The target is barstar (barnase inhibitor) from Kribbella: MSYELVFWQQSASQTLDPESIYQELMDERGSVPGLNDIPVDAFLDALVASFPGASREANGASEWLTWVSPTQRAGLEVTWSRHHLRADCRGMSGDNMNRIVNVAIGLGCPLYDPQVGERFAFDGH

The starting binder is a nanobody: EVQLLESGGGEVQPGGSLRLSCAASGFTLFLYPMSWYRQAPGKQREWVSTIVGGGETWYAESVKGRFTISRDNAKNTLYLQMSSLRAEDTAVYYCAKETFNIYNPGTDRVSVDYWGQGTLVTVKP

Folding the sequences together gives this model.
Amino acid sequence: MSYELVFWQQSASQTLDPESIYQELMDERGSVPGLNDIPVDAFLDALVASFPGASREANGASEWLTWVSPTQRAGLEVTWSRHHLRADCRGMSGDNMNRIVNVAIGLGCPLYDPQVGERFAFDGH
Amino acid sequence: EVQLLESGGGEVQPGGSLRLSCAASGFTLFLYPMSWYRQAPGKQREWVSTIVGGGETWYAESVKGRFTISRDNAKNTLYLQMSSLRAEDTAVYYCAKETFNIYNPGTDRVSVDYWGQGTLVTVKP
């Protein structure tokens, strides 16, 4: 059982609610009008720095990032498009999931948590 | 060890300008939301501005159009360009690293993780 975290960056002109954006991303394989391209390489570099031992994997046209904790009790699988990044977390602590979230927010890609249907964006306090 | 070191404060006439700097060490500045706060004598510390990794910025209404937040990623340094300064801008200005605590029970969802020691800005009457 994994916990899904989804990240995207939307322009101010995007009017769809976060759940609708999420569904469009899943249905259209990561391309939704009104979303900005995300800095995928910077995001992946930051995740590798935050989770030592993470590696990019490939099989044919598919590419993803994986990480397994030293005790093999926690794991992370990351996939992406031009418009979003998805992290599937297995057995990860809240601290580790928050680490992913803070990397993403620092890159302008706020969290959507589909398990609770909530968008977590910085909004100026 | 995380450190934030502000500089650039001083005395200035009304209508003048100052540029504050915040040199960060112990973490990569652009991976996190970075903010300026200020505290005038006898008042609560108030938020001034934030920049995130995608370059998006937010400002308190009291400073919009007069202050500009920016950063230099190669120098790991945050800036606040202040112009059209007024007496009410007199305060100690603090650099802050923000963090999200979404998956940690019992904590605020967003909080300042680390504060700088502050730099005093005095706008003469």

The site spans a helical face of the target (G94 to L107), neighbouring strands (Y3, L5, L111, F120) and a tail (F122 to H125). The binder's CDR3 covers helix and strands, while CDR2 and framework W47 meet the tail. Numbering is sequential along each chain. All structures and binding effects are computed, not measured, and may be mistaken. Each mutant is compared with the parent sequence, the best binder up to that point.

As a result of E56->S, predicted affinity holds. Neither side chain at this CDR2 position makes lasting contact with the target. The parent sequence keeps E56.

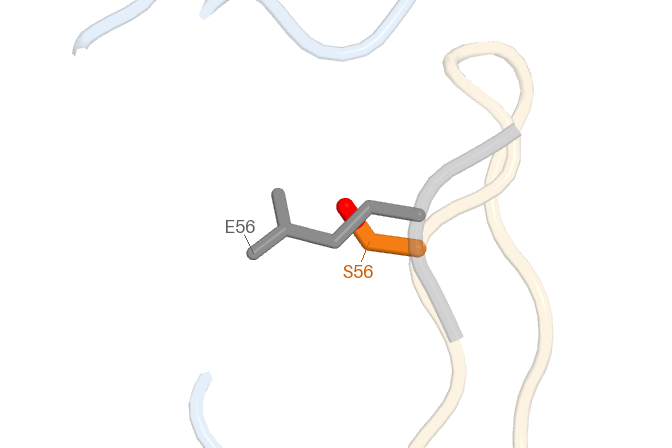
E56->S, old side chain gray and new orange, with no target residue (blue in close-ups) near enough to draw. Dashes in these pictures mark polar contacts in a single prediction; the text follows the consensus of the predictions, so the two can differ.

Assuming the binder acquires P33->Q, the complex is expected to be less stable. P33 in CDR1 only grazes target I105, and the mutant cannot be placed reliably. Proline may help shape the loop, and it stays.

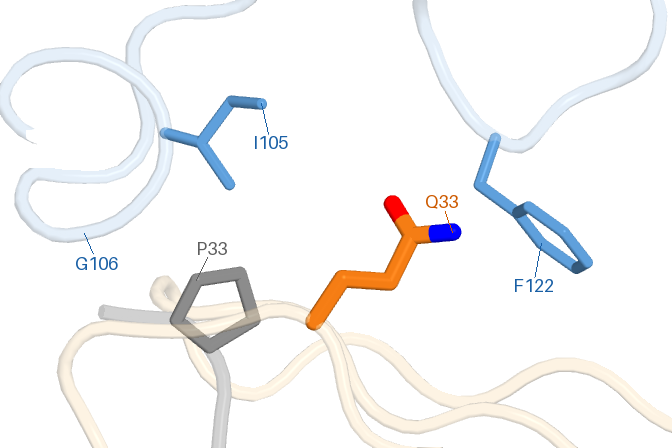
P33->Q with target I105, G106 and F122.

If Y32->N and I102->M were made, predicted binding would be about the same. CDR1 position 32 trades packing on target N102 for a light touch on G106. In CDR3, methionine keeps isoleucine's backbone hydrogen bond to target N98 and its packing against F120. Neither mutation is kept.

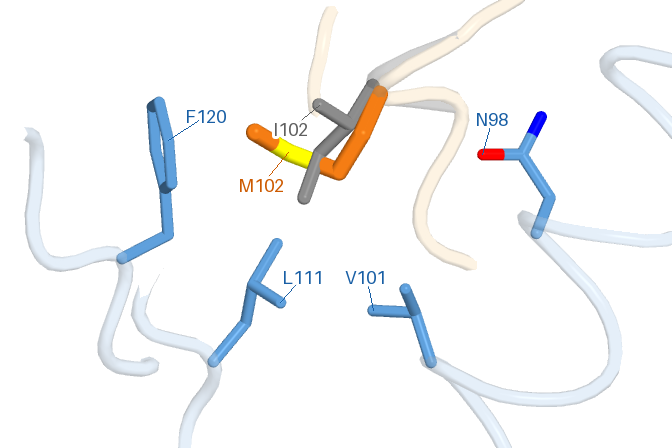
I102->M with target N98, V101, L111 and F120.

Provided T50->V and F100->N are present, the binder's modelled hold loosens sharply, with no dependable pose. T50 in CDR2 and F100 in CDR3 both lie against target F122, and F100 also meets target I105. Polar asparagine may suit this greasy patch poorly, though either mutation could be responsible. Both are dropped.

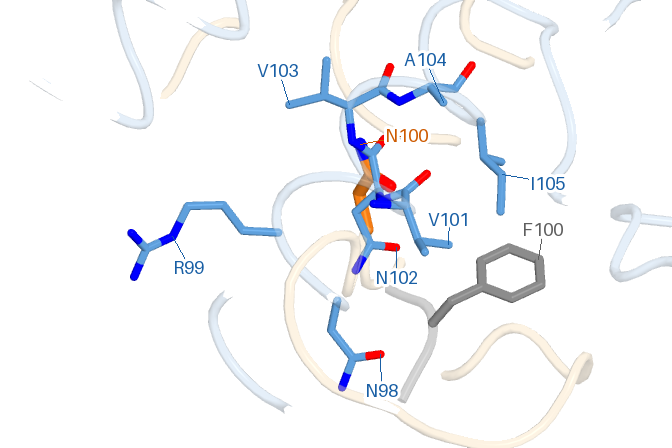
F100->N overlaid on the parent pose, near target V101, N102 and I105.

For F30->N, the predicted direction of binding is upward. This CDR1 position gives up packing on target L107 and merely brushes G106. The contacts do not explain the gain. N30 enters the parent sequence.

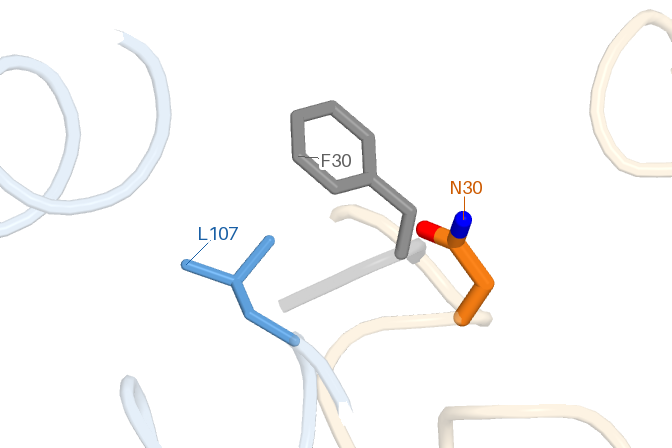
F30->N with target L107.

The computed consequence of F100->G with Y103->L is greatly weakened binding. Y103 in CDR3 fills a target pocket lined by Y3, L5, M97, V101 and L111, and hydrogen-bonds to target D113. F100 covers target I105, A121 and F122. Losing both rings probably removes too much packing. The mutant has no reliable pose and is dropped.

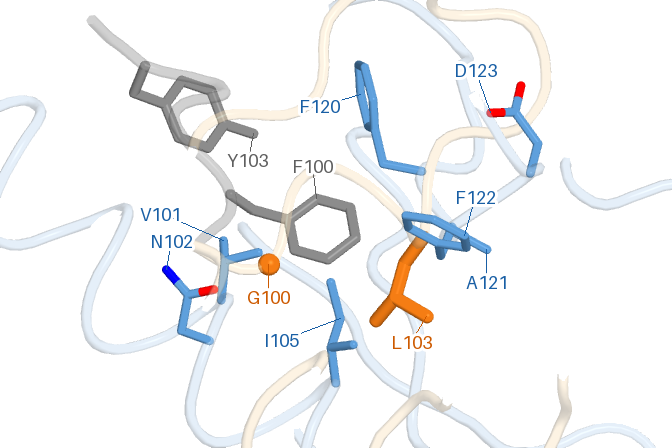
Y103->L and F100->G overlaid on the parent pose, near target V101, I105 and F122.

As a result of Y103->F and V110->A, predicted affinity falls steeply and the pose becomes uncertain. Phenylalanine lacks the hydroxyl that bonds to target D113, and alanine shortens a CDR3 side chain resting on target F122. This mutant cannot separate the two effects, and neither mutation is kept.

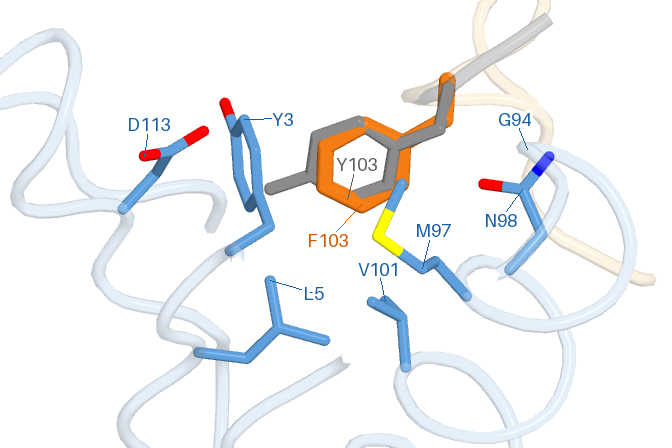
Y103->F with target Y3, L5, M97 and D113.

Assuming the binder acquires N101->G, the modelled complex is far less stable, with no clear pose. N101 only skims target N98, so the cost may come from glycine making CDR3 too flexible. N101 stays.

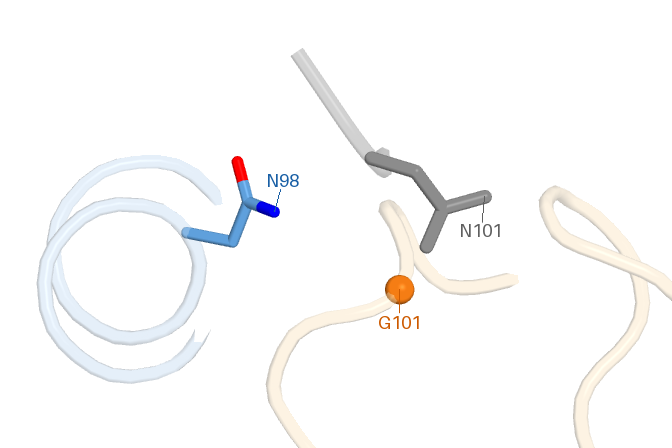
N101->G overlaid on the parent pose, near target N98.

If G54->V and F100->V were made, predicted binding would improve. V100 keeps the backbone hydrogen bond to target N102 and the contact with I105, while exchanging target A121 and F122 for V101 and F120. A compact hydrophobic side chain appears sufficient here. V54 in CDR2 lightly touches target L107. Binder Y37 and G53 gain hydrogen bonds to target H125 and G106, respectively. Neither mutation can be credited alone, and both join the parent sequence.

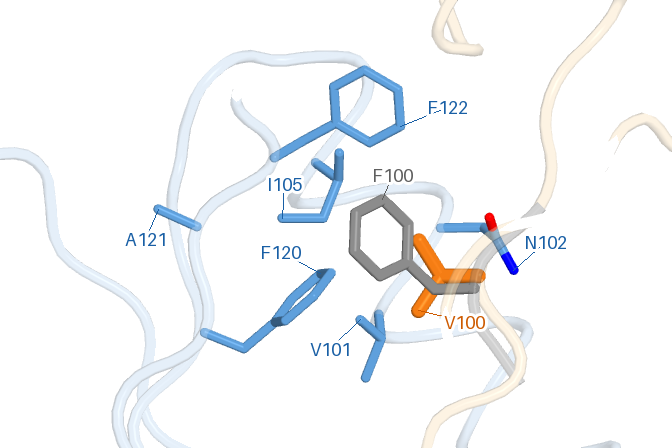
F100->V with target V101, I105, F120 and F122.

Provided Y103->R is present, the binder's predicted hold is about unchanged. Arginine still lies against target Y3 and M97 but hydrogen-bonds to the backbone of M92. The pose shifts, and binder L31 gains contacts with target S50, R99 and N102, which may offset the lost pocket packing. The parent sequence keeps Y103.

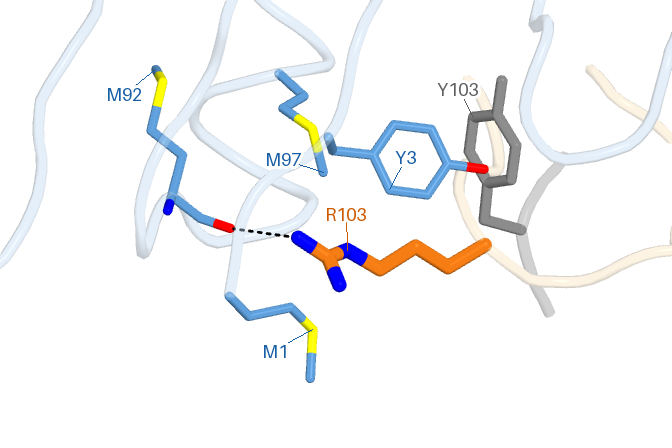
Y103->R with target M1, Y3, M92 and M97, the old binder overlaid on the new pose.

For V100->Q with Y103->I, the predicted direction of binding is steeply downward, and no trustworthy pose emerges. Glutamine brings a polar group to the position facing target V101, I105 and F120, while branched isoleucine may fit the tyrosine's pocket badly. Both are dropped.

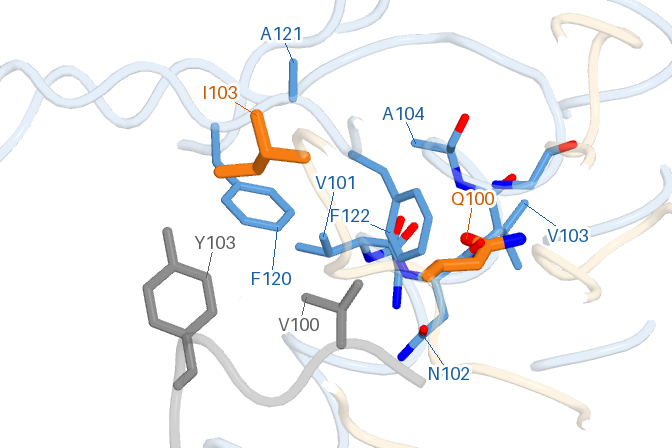
Y103->I and V100->Q overlaid on the parent pose, near target V101, N102 and F120.

The computed consequence of N101->P is much weaker binding, without a settled pose. Both flexible glycine and rigid proline fail despite asparagine's slight contact with target N98, suggesting that N101 supports the shape of CDR3. It is retained.

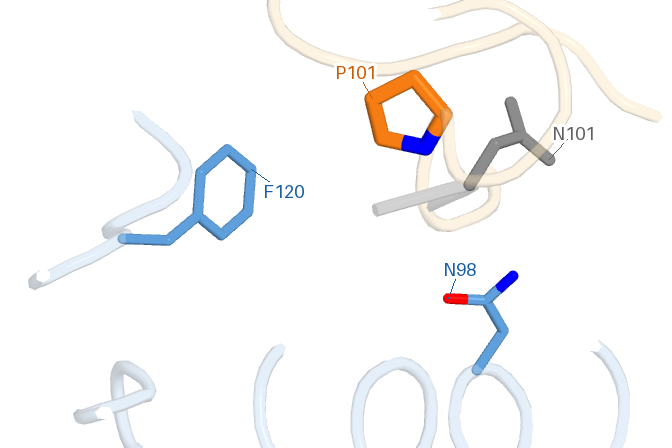
N101->P overlaid on the parent pose, near target N98 and F120.

As a result of E98->D and R109->Y, both in CDR3, predicted affinity drops sharply. The shorter aspartate loses the hydrogen bond to target H125 and the packing on F122. Tyrosine loses arginine's salt bridge to target E118 and its contact with F120. Either loss could account for the result, and the pair is dropped.

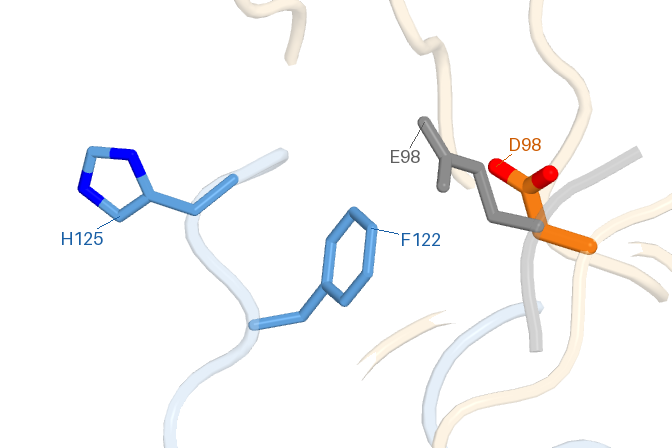
E98->D with target F122 and H125.

Assuming the binder acquires L31->G and V110->P, the complex is expected to be far less stable. L31 in CDR1 rests on target A46 and L107, and V110 on target F120 and F122. Glycine removes a packing side chain, and proline may distort CDR3. The mutant cannot be placed with confidence and is set aside.

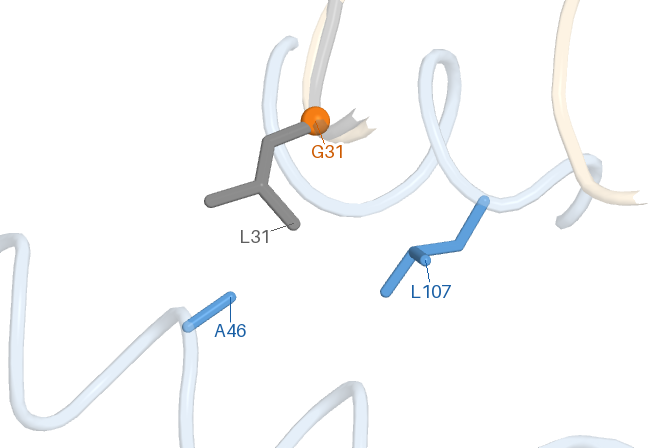
L31->G overlaid on the parent pose, near target A46 and L107.

If N104->H and V110->G were made, predicted binding would be badly compromised, leaving the pose unresolved. N104 in CDR3 hydrogen-bonds to target D95, which bulkier histidine may not manage. Every replacement of V110 accompanies a large loss, which points to its packing, though none is tested alone. Both mutations are dropped.

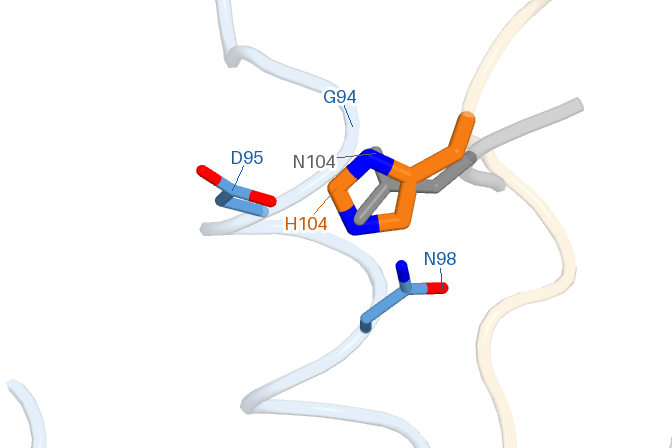
N104->H with target G94, D95 and N98.

Provided E98->Y and Y103->F are present, the binder's modelled hold tightens. Y98 packs against target H125 in place of glutamate's hydrogen bond, and F103 occupies the pocket without bonding to target D113. Binder T50 and V54 gain hydrogen bonds to the target backbone at G124 and G106, while binder T99 and V100 lose theirs to target N102. The Y103 hydroxyl thus seems dispensable, which casts suspicion on V110->A in the earlier pairing. Both mutations enter the parent sequence, their separate effects unknown.

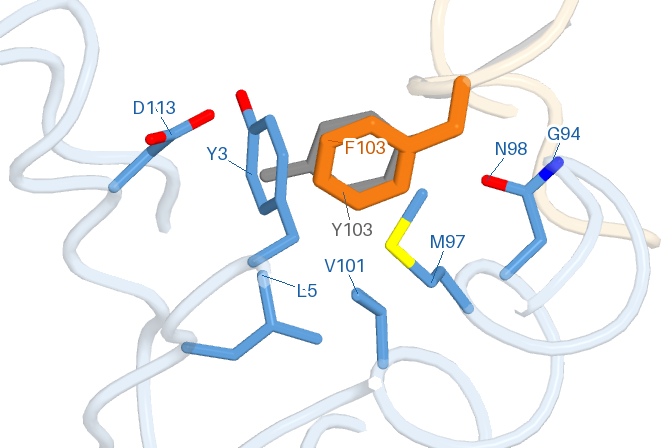
Y103->F with target Y3, L5, M97, N98 and D113.

For I102->M, the predicted direction of binding is upward. Methionine keeps the contacts with target N98, L111 and F120, and its longer, flexible chain also reaches V101. Its earlier neutral showing may reflect the accompanying Y32->N or the different background. M102 is carried forward.

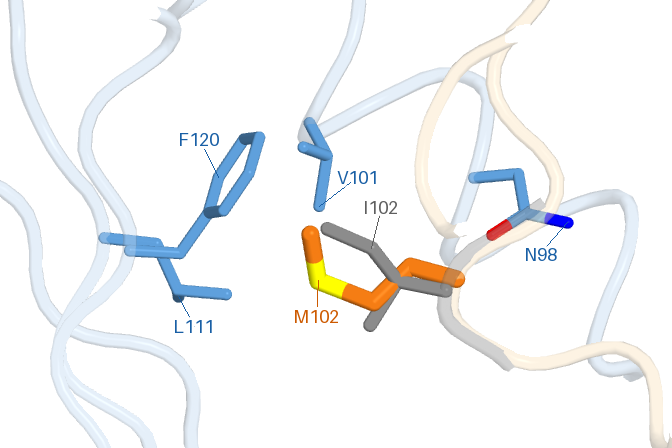
I102->M with target N98, V101, L111 and F120.

The computed consequence of E56->G is greatly weakened binding. E56 only grazes target G108, but with glycine, binder W47 loses its contacts with target G124, and binder L31 its hydrogen bond to target N102. Since serine is tolerated in the starting background, added CDR2 flexibility is a likelier cause than lost charge. E56 stays.

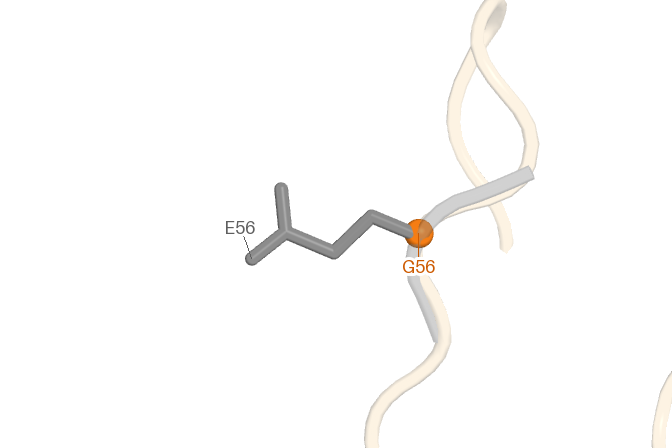
E56->G, the old binder overlaid on the new pose, with no target residue near enough to draw.

The best design carries F30->N, G54->V, E98->Y, F100->V, I102->M and Y103->F. It has a confidently modelled interface and is predicted to bind far better than the start.

Its sequence is: EVQLLESGGGEVQPGGSLRLSCAASGFTLNLYPMSWYRQAPGKQREWVSTIVGVGETWYAESVKGRFTISRDNAKNTLYLQMSSLRAEDTAVYYCAKYTVNMFNPGTDRVSVDYWGQGTLVTVKP

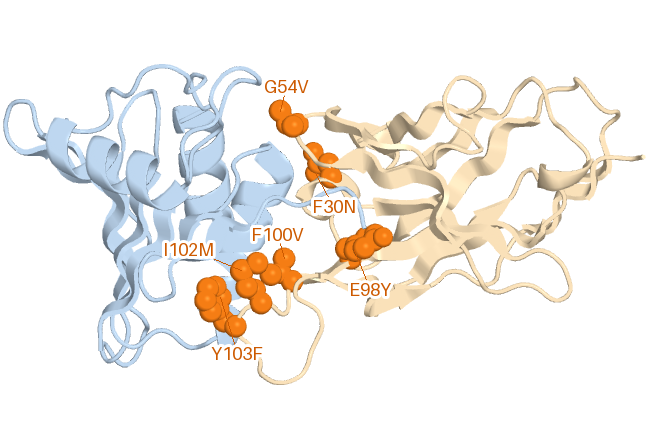
The final complex, target pale blue and binder pale orange, with side chains that differ from the start as orange spheres.

Against this target, the predictions favor a hydrophobic CDR3 core: an aromatic ring at 103 for the pocket around target Y3, L5 and M97, compact valine at 100, methionine at 102, and valine at 110 against target F120 and F122. Polar contacts surround this core, from the CDR3 backbone to target N98, binder N104 to target D95, and binder R109 to target E118. Binder W47, T50, W58 and Y98 hold the target's tail, the CDR2 backbone pairs with target G106, and asparagine is preferred to phenylalanine at binder position 30.

The predictions disfavor glycine at binder position 56, glycine or proline at 101, and glutamine at 33. On the less certain evidence of paired mutations, they also argue against polar residues at 100, aliphatic residues at 103, and replacing R109 or V110.